Client: A tyrosine stands out on this target, a phage gp6-like head-tail connector protein from Bacteroidales, amid prolines and leucines.

The target sequence: MSYIDLKTAKKHLIIEDDFTDDDEYIAMLIEVAEKTVSEEICEDLKDLEDEGGKIPPPLLYAICLQIGDYYAHRETINFGPSMNLIPVYKRLIGLYRNYSK

The starting minibinder, 81 residues long: SLKARMFLIFAETEGEEAAVITLAALFAAEGPGEPSPEMLEFFKEVIRAKGESFAEKVIDYIEKNYPEAADDFKRLYDEVR

Computed backbone of the complex, before any changes:
């Protein structure tokens, strides 16, 4: 299930709660971002959950960054990562990457 | 910067403890030596925006969990304040 709900994602995107035009697209971006982070750390996020079902905060922030990046580039070809986000995002991924898998 | 703004929103949505843990982990991940100019500016922006109480919590967390990075973070904080 999703670690970032739609309301939280919209706050990160600076989108008002009552503006629903992009809700389905944002929900897809949440799923894509969580899968991307999981693949880059070579780990199932479920395996990193604590007893309350929460993942480590640095990974949650990485997911938020990735959602923001995808949304910012929704009107252009999104084949390149954002230069403003890459260094922070890469450090977060490096903290949790499972090199044994 | 955009990454600093998103961090501040993250702190609002996930809480101050999550923000402390995340900033500490990011600083420790820079390793020995000075952070890149982009990361240095990111840390300074966040510290300026969050203020002294938050910075002291990050220092405490780093001292417990990443003691090798503690002196470097304190020097950064002294430059900002």
């Amino acid at each position: 299930m999703s670690y970032i709900d739609l309301k939280t994602a919209k706050k990160h995107l600076i989108i008002e709660d009552d503006f629903t035009d992009d809700d389905e697209y944002i929900a897809m971006l949440i799923e894509v971002a969580e899968k991307t982070v999981s693949e880059e750390i070579c780990e199932d996020l479920k395996d990193l959950e604590d007893e309350g079902g929460k993942i480590p905060p640095p990974l949650l922030y990485a997911i938020c960054l990735q959602i923001g990046d995808y949304y910012a580039h929704r009107e252009t070809i999104n084949f390149g990562p954002s230069m403003n986000l890459i260094p922070v995002y890469k450090r977060l991924i490096g903290l949790y990457r499972n090199y044994s898998k | 910067s955009l990454k600093a703004r998103m961090f501040l929103i993250f702190a609002e949505t996930e809480g101050e403890e999550a923000a402390v843990i995340t900033l500490a982990a990011l600083f420790a991940a820079e390793g020995p030596g000075e952070p890149s100019p982009e990361m240095l500016e990111f840390f300074k922006e966040v510290i300026r925006a969050k203020g002294e109480s938050f910075a002291e919590k990050v220092i405490d967390y780093i001292e417990k969990n990443y003691p090798e990075a503690a002196d470097d973070f304190k020097r950064l904080y002294d430059e900002v304040r």

How do they meet?

Consultant: The structures and changes in binding here all come from computation, not measurement. That tyrosine, target Tyr61, touches binder Phe7 and Phe10 on helix 1 and Thr22 on helix 2. Helix 1 also reaches target Lys11 and His12, while helix 3 covers target Pro87 and Val88. Each variant is built on and compared with the best binder so far, the template.

Client: Does Ile21Val weaken or strengthen binding?

Consultant: Neither; predicted binding is steady, so the template stays. The shorter helix 2 side chain keeps target Pro58 but gives up Pro57, apparently at little cost.

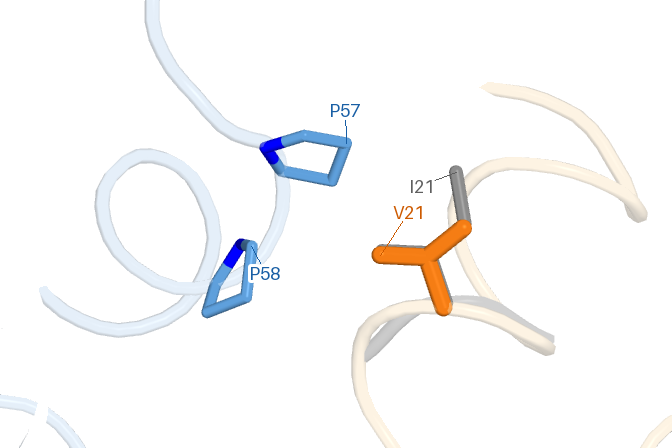
Ile21Val beside target Pro57 and Pro58, with the old side chain gray, the new one orange and target residues blue. The close-ups each come from a single predicted structure, whose polar contacts are dashed; the text goes by what most predictions agree on, which may be fewer bonds.

Client: True or false: Phe10Val would favor binding.

Consultant: False; it is predicted to disfavor binding. The ring rests against target Pro57, Leu60 and Tyr61, and with valine no reliable pose emerges. Valine is probably too short to span that hydrophobic patch.

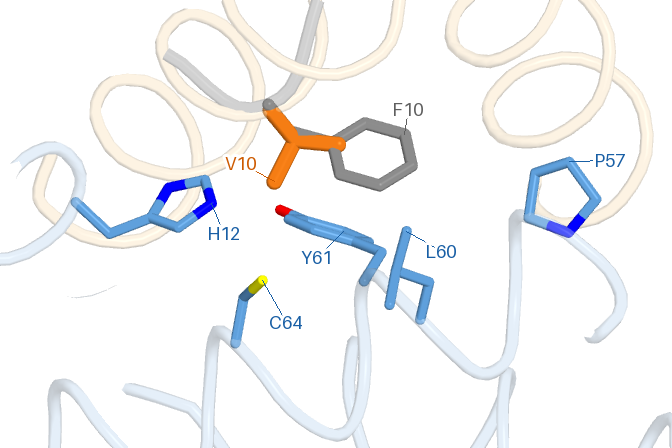
Phe10Val with target Pro57, Leu60 and Tyr61.

Client: How does the variant with Ile9Trp, Phe10Met and Ala18Trp compare in affinity?

Consultant: Its predicted affinity falls far short. The original residues touch target His12, Tyr61 and Pro57, among others, but this variant cannot be placed confidently. Crowding by tryptophans or loss of the phenyl ring could be responsible.

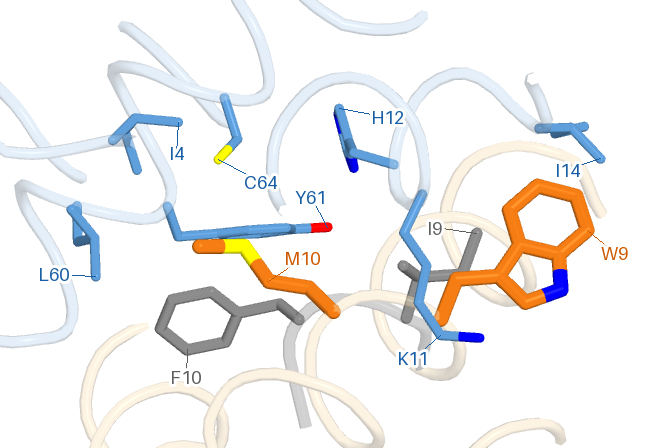
Phe10Met and Ile9Trp with target His12, Leu60 and Tyr61.

Client: Is combining Phe7Val, Thr22Leu and Glu38Tyr deleterious?

Consultant: No, it is neutral in the model. Binder Val7 and Leu22 still meet target Tyr61, and binder Tyr38 adds a hydrogen bond to the backbone of target Asn84. That may offset the binder's lost backbone hydrogen bonds to Tyr61.

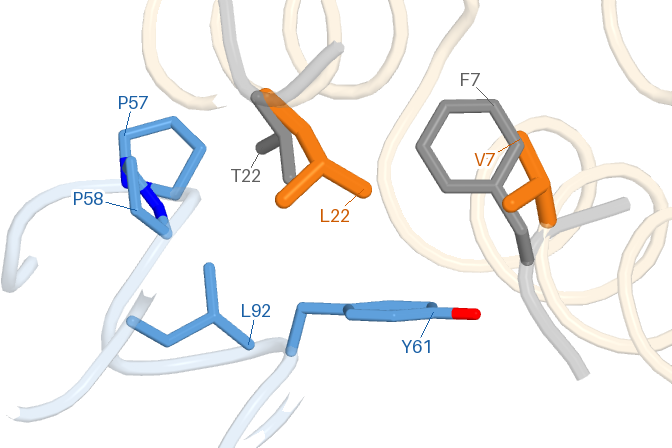
Thr22Leu and Phe7Val with target Pro58 and Tyr61.

Client: How does Glu34Asn fare against the template?

Consultant: About equally, by prediction. Neither side chain at this loop position makes lasting contact with the target.

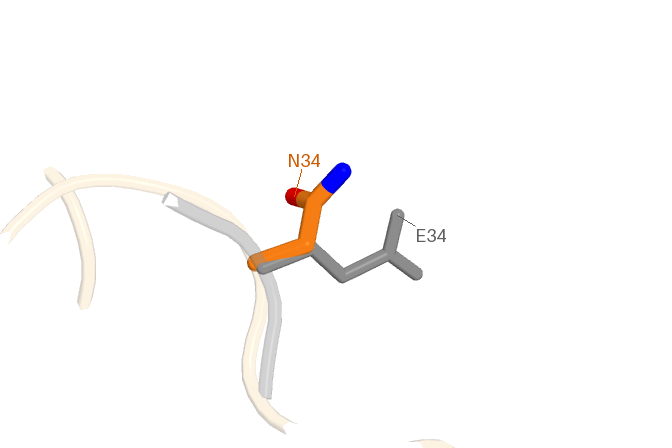
Glu34Asn, with no target residue close enough to draw.

Client: Do Phe7Gln, Ile9Met and Glu38Ala together weaken or strengthen binding?

Consultant: They weaken predicted binding greatly. The old residues touch target Tyr61, His12 and Pro87 respectively, and the variant has no dependable pose. Polar glutamine may suit the tyrosine poorly, but its effect is not isolated.

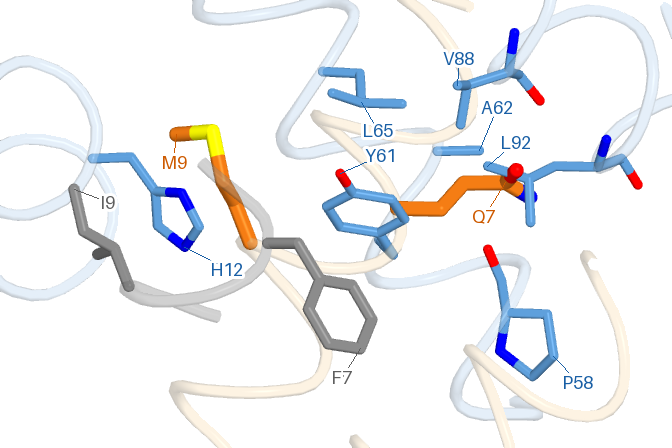
Ile9Met and Phe7Gln laid onto the template's pose, with target His12 and Tyr61.

Client: True or false: Phe10Val with Ile21Trp and Glu38His would favor binding.

Consultant: False; modelled binding is weaker. Binder Val10 keeps target Tyr61 but misses Pro57 and Leu60, and binder His38 only grazes target Pro87. The tryptophan spreads across target Pro56, Pro57 and Pro58, seemingly without compensating.

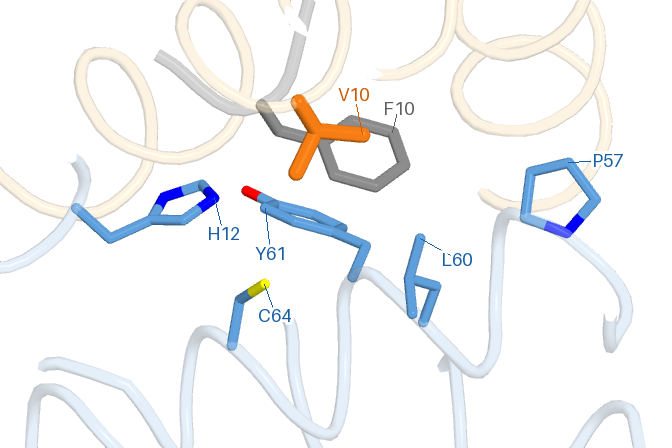
Phe10Val with target Pro57, Leu60, Tyr61 and Cys64.

Client: How does Ile9Thr compare in affinity?

Consultant: It outperforms the starting design in the prediction and becomes the template. Isoleucine touches target His12; threonine touches Lys11 too, and binder Arg5 gains a hydrogen bond to the His12 backbone. A smaller, polar residue plausibly suits this polar edge, although binder Phe7 loses its backbone bond to target Tyr61.

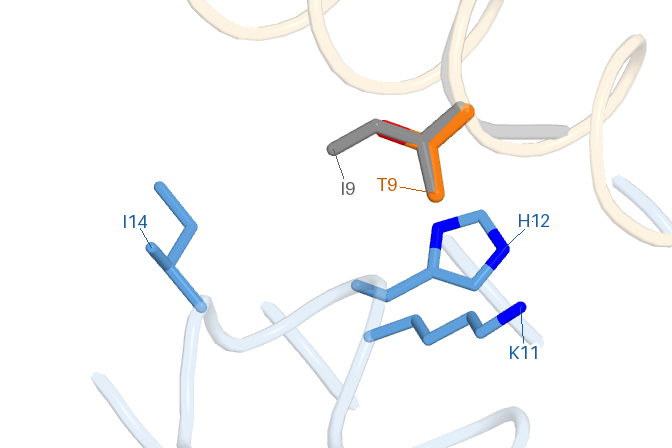
Ile9Thr with target Lys11, His12 and Ile14.

Client: Are Ala29Ser, Glu34Asn and Asp78Glu together deleterious?

Consultant: No, they are predicted to be neutral. Serine, nearly as small as alanine, still meets target Leu95, and the other positions have no steady target contact.

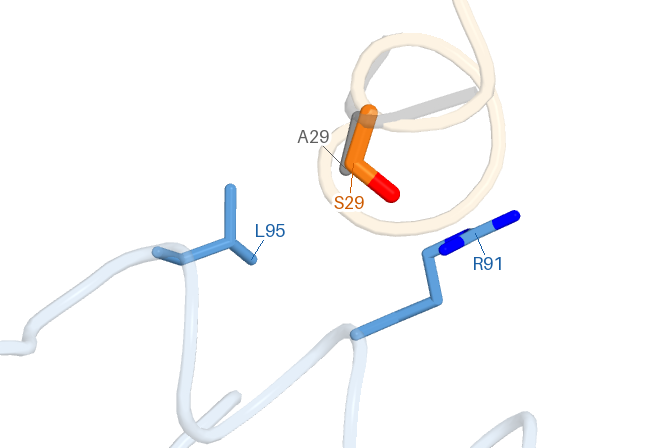
Ala29Ser with target Arg91 and Leu95.

Client: How does Phe7Met fare?

Consultant: About equally in computed binding. Methionine takes over the packing against target Tyr61, suggesting this position can do without an aromatic ring.

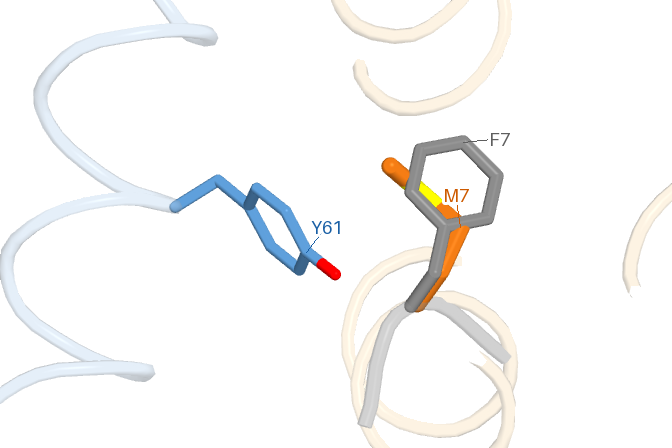
Phe7Met beside target Tyr61.

Client: Does Met6Leu weaken or strengthen binding?

Consultant: It weakens predicted binding. From helix 1, methionine reaches target His12, Leu65 and Gly68, whereas leucine meets target Leu85 instead, and helix 3 loses some packing. The site seems to prefer a long, flexible chain to a branched one.

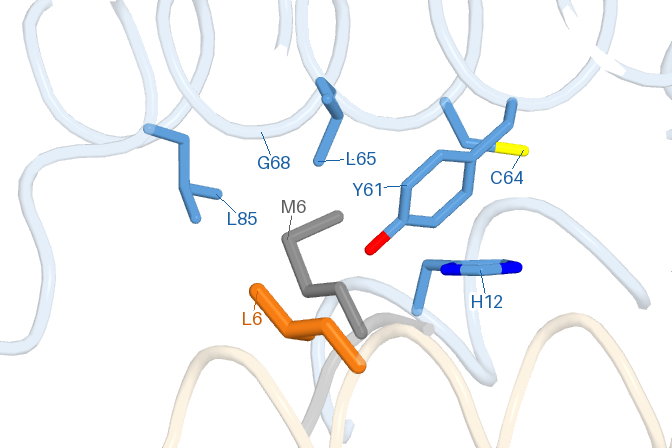
Met6Leu with target His12, Leu65, Gly68 and Leu85.

Client: True or false: Arg5Val would favor binding.

Consultant: False; it is expected to disfavor binding. Arginine donates a hydrogen bond to the backbone of target His12 and lies against Ile14. Valine, short and without a side-chain donor, keeps neither contact, which likely explains the loss.

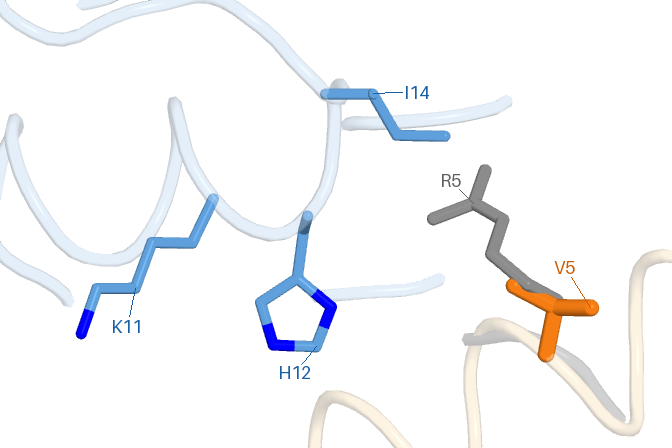
Arg5Val with target Lys11, His12 and Ile14.

Client: How does the Leu2Phe, Lys3His and Phe42Leu variant compare in affinity?

Consultant: It closely matches the template in the model. Binder Phe2 and His3 settle against target Leu85, while the smaller residue at position 42 almost lets go of target Val88. Gains and losses may cancel.

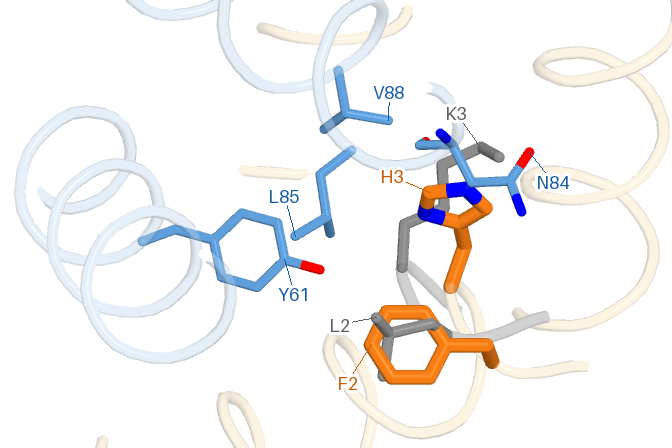
Lys3His and Leu2Phe with target Tyr61, Leu85 and Val88.

Client: Is combining Ala29Asp, Pro35Phe and Lys50Met deleterious?

Consultant: No, the predicted effect is neutral. Aspartate keeps alanine's contact with target Leu95, and position 50 stays out of the interface. The loop phenylalanine newly reaches target Arg91, without net benefit to the variant.

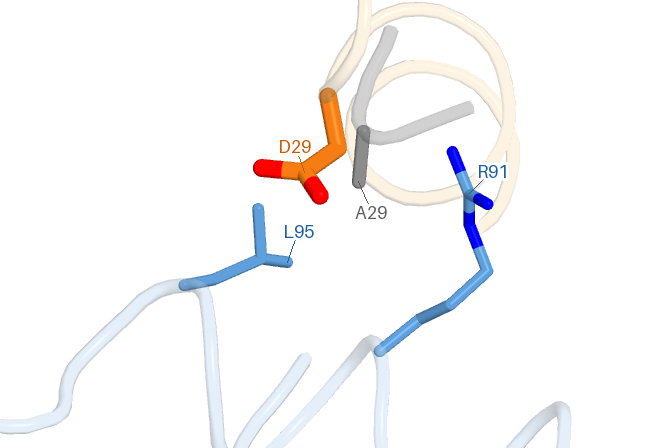
Ala29Asp with target Arg91 and Leu95.

Client: How does Thr13Asn fare?

Consultant: Worse, by prediction. Threonine sits against target Thr8 and Lys11; asparagine keeps only Lys11. Binder Arg5 and Met6 also lose target His12, so threonine's compact, branched shape may help seat helix 1.

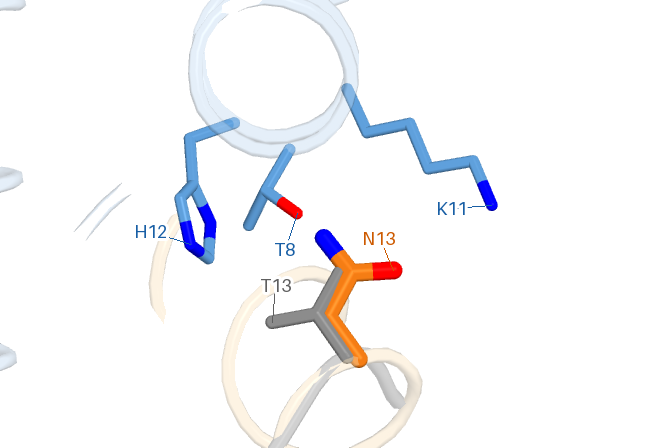
Thr13Asn with target Thr8, Lys11 and His12.

Client: Do Phe7Tyr, Glu14Asp and Thr22Trp together weaken or strengthen binding?

Consultant: They sharply weaken computed binding. The original residues cover target Pro58, Leu60 and Tyr61, and no trustworthy arrangement appears for the variant. Extra bulk around Tyr61 is one possible cause, but the shortened acid could also contribute.

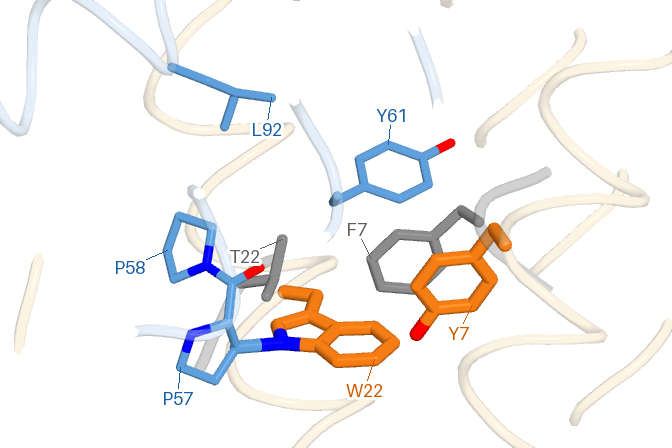
Thr22Trp and Phe7Tyr with target Pro58, Tyr61 and Leu92.

Client: True or false: Lys3Pro with Ala18Ser and Ala25Glu would favor binding.

Consultant: True, as predicted, and all three join the template. Proline keeps the backbone hydrogen bond to target Tyr61 and contact with Val88, and adds Ile86; its rigid ring often suits the start of a helix. Serine stays on target Pro57, and glutamate rests on target Pro58, which alanine only brushes. No single mutation can take the credit.

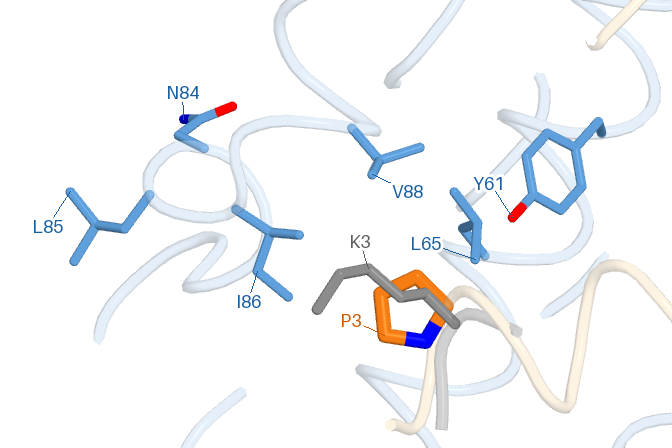
Lys3Pro with target Tyr61, Ile86 and Val88.

Client: How does the Leu2Asn, Glu34Asn and Ser36Tyr variant compare in affinity?

Consultant: It is predicted to outperform the template, and its mutations are kept. Binder positions 2 and 34 make no steady target contact before or after. The loop serine skims target Arg91, and tyrosine skims Pro87 as well. Such light contacts do not explain the gain.

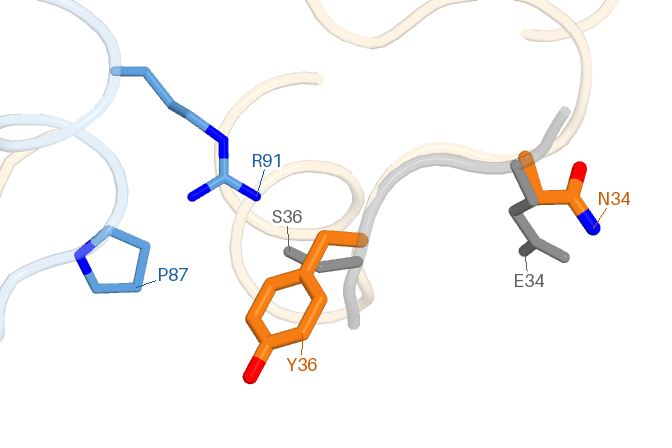
Ser36Tyr and Glu34Asn with target Pro87 and Arg91.

Client: Which design is best overall?

Consultant: That one, carrying Leu2Asn, Lys3Pro, Ile9Thr, Ala18Ser, Ala25Glu, Glu34Asn and Ser36Tyr. Its predicted binding is far better than the starting design's, and its interface is modelled with confidence.

Its sequence: SNPARMFLTFAETEGEESAVITLAELFAAEGPGNPYPEMLEFFKEVIRAKGESFAEKVIDYIEKNYPEAADDFKRLYDEVR

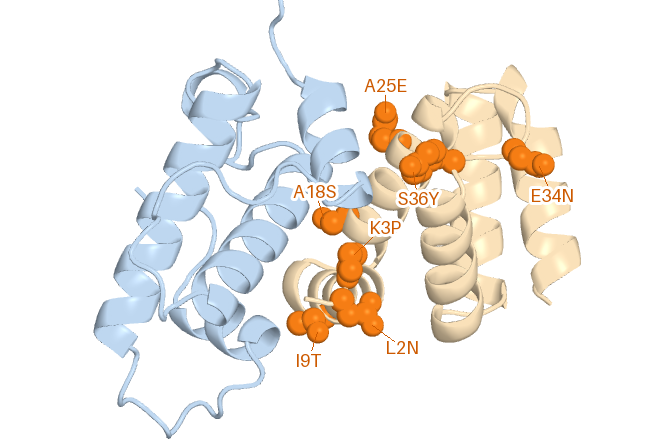
The whole final complex, with the target pale blue, the binder pale orange and side chains that differ from the start as orange spheres.

Client: What does this target want from a binder?

Consultant: The predictions favor well-fitted hydrophobic packing around target Tyr61. On the binder, that means an aromatic Phe10 spanning target Pro57, Leu60 and Tyr61, a flexible Met6 reaching target Leu65, and a nonpolar residue at position 7, where methionine also serves.

At the polar edge formed by target Thr8, Lys11 and His12, they favor compact threonines at binder positions 9 and 13 and a long hydrogen-bond donor, Arg5. On the other flank, binder Pro3, Met39 and Phe42 cover target Val88, and binder Glu30 forms a salt bridge with target Arg91, though no variant isolates these contributions.

The predictions argue against valine at binder positions 5 or 10, leucine at 6 and asparagine at 13. Tryptophans at 9, 18 or 22 also deserve caution, although that evidence comes only from combined mutations.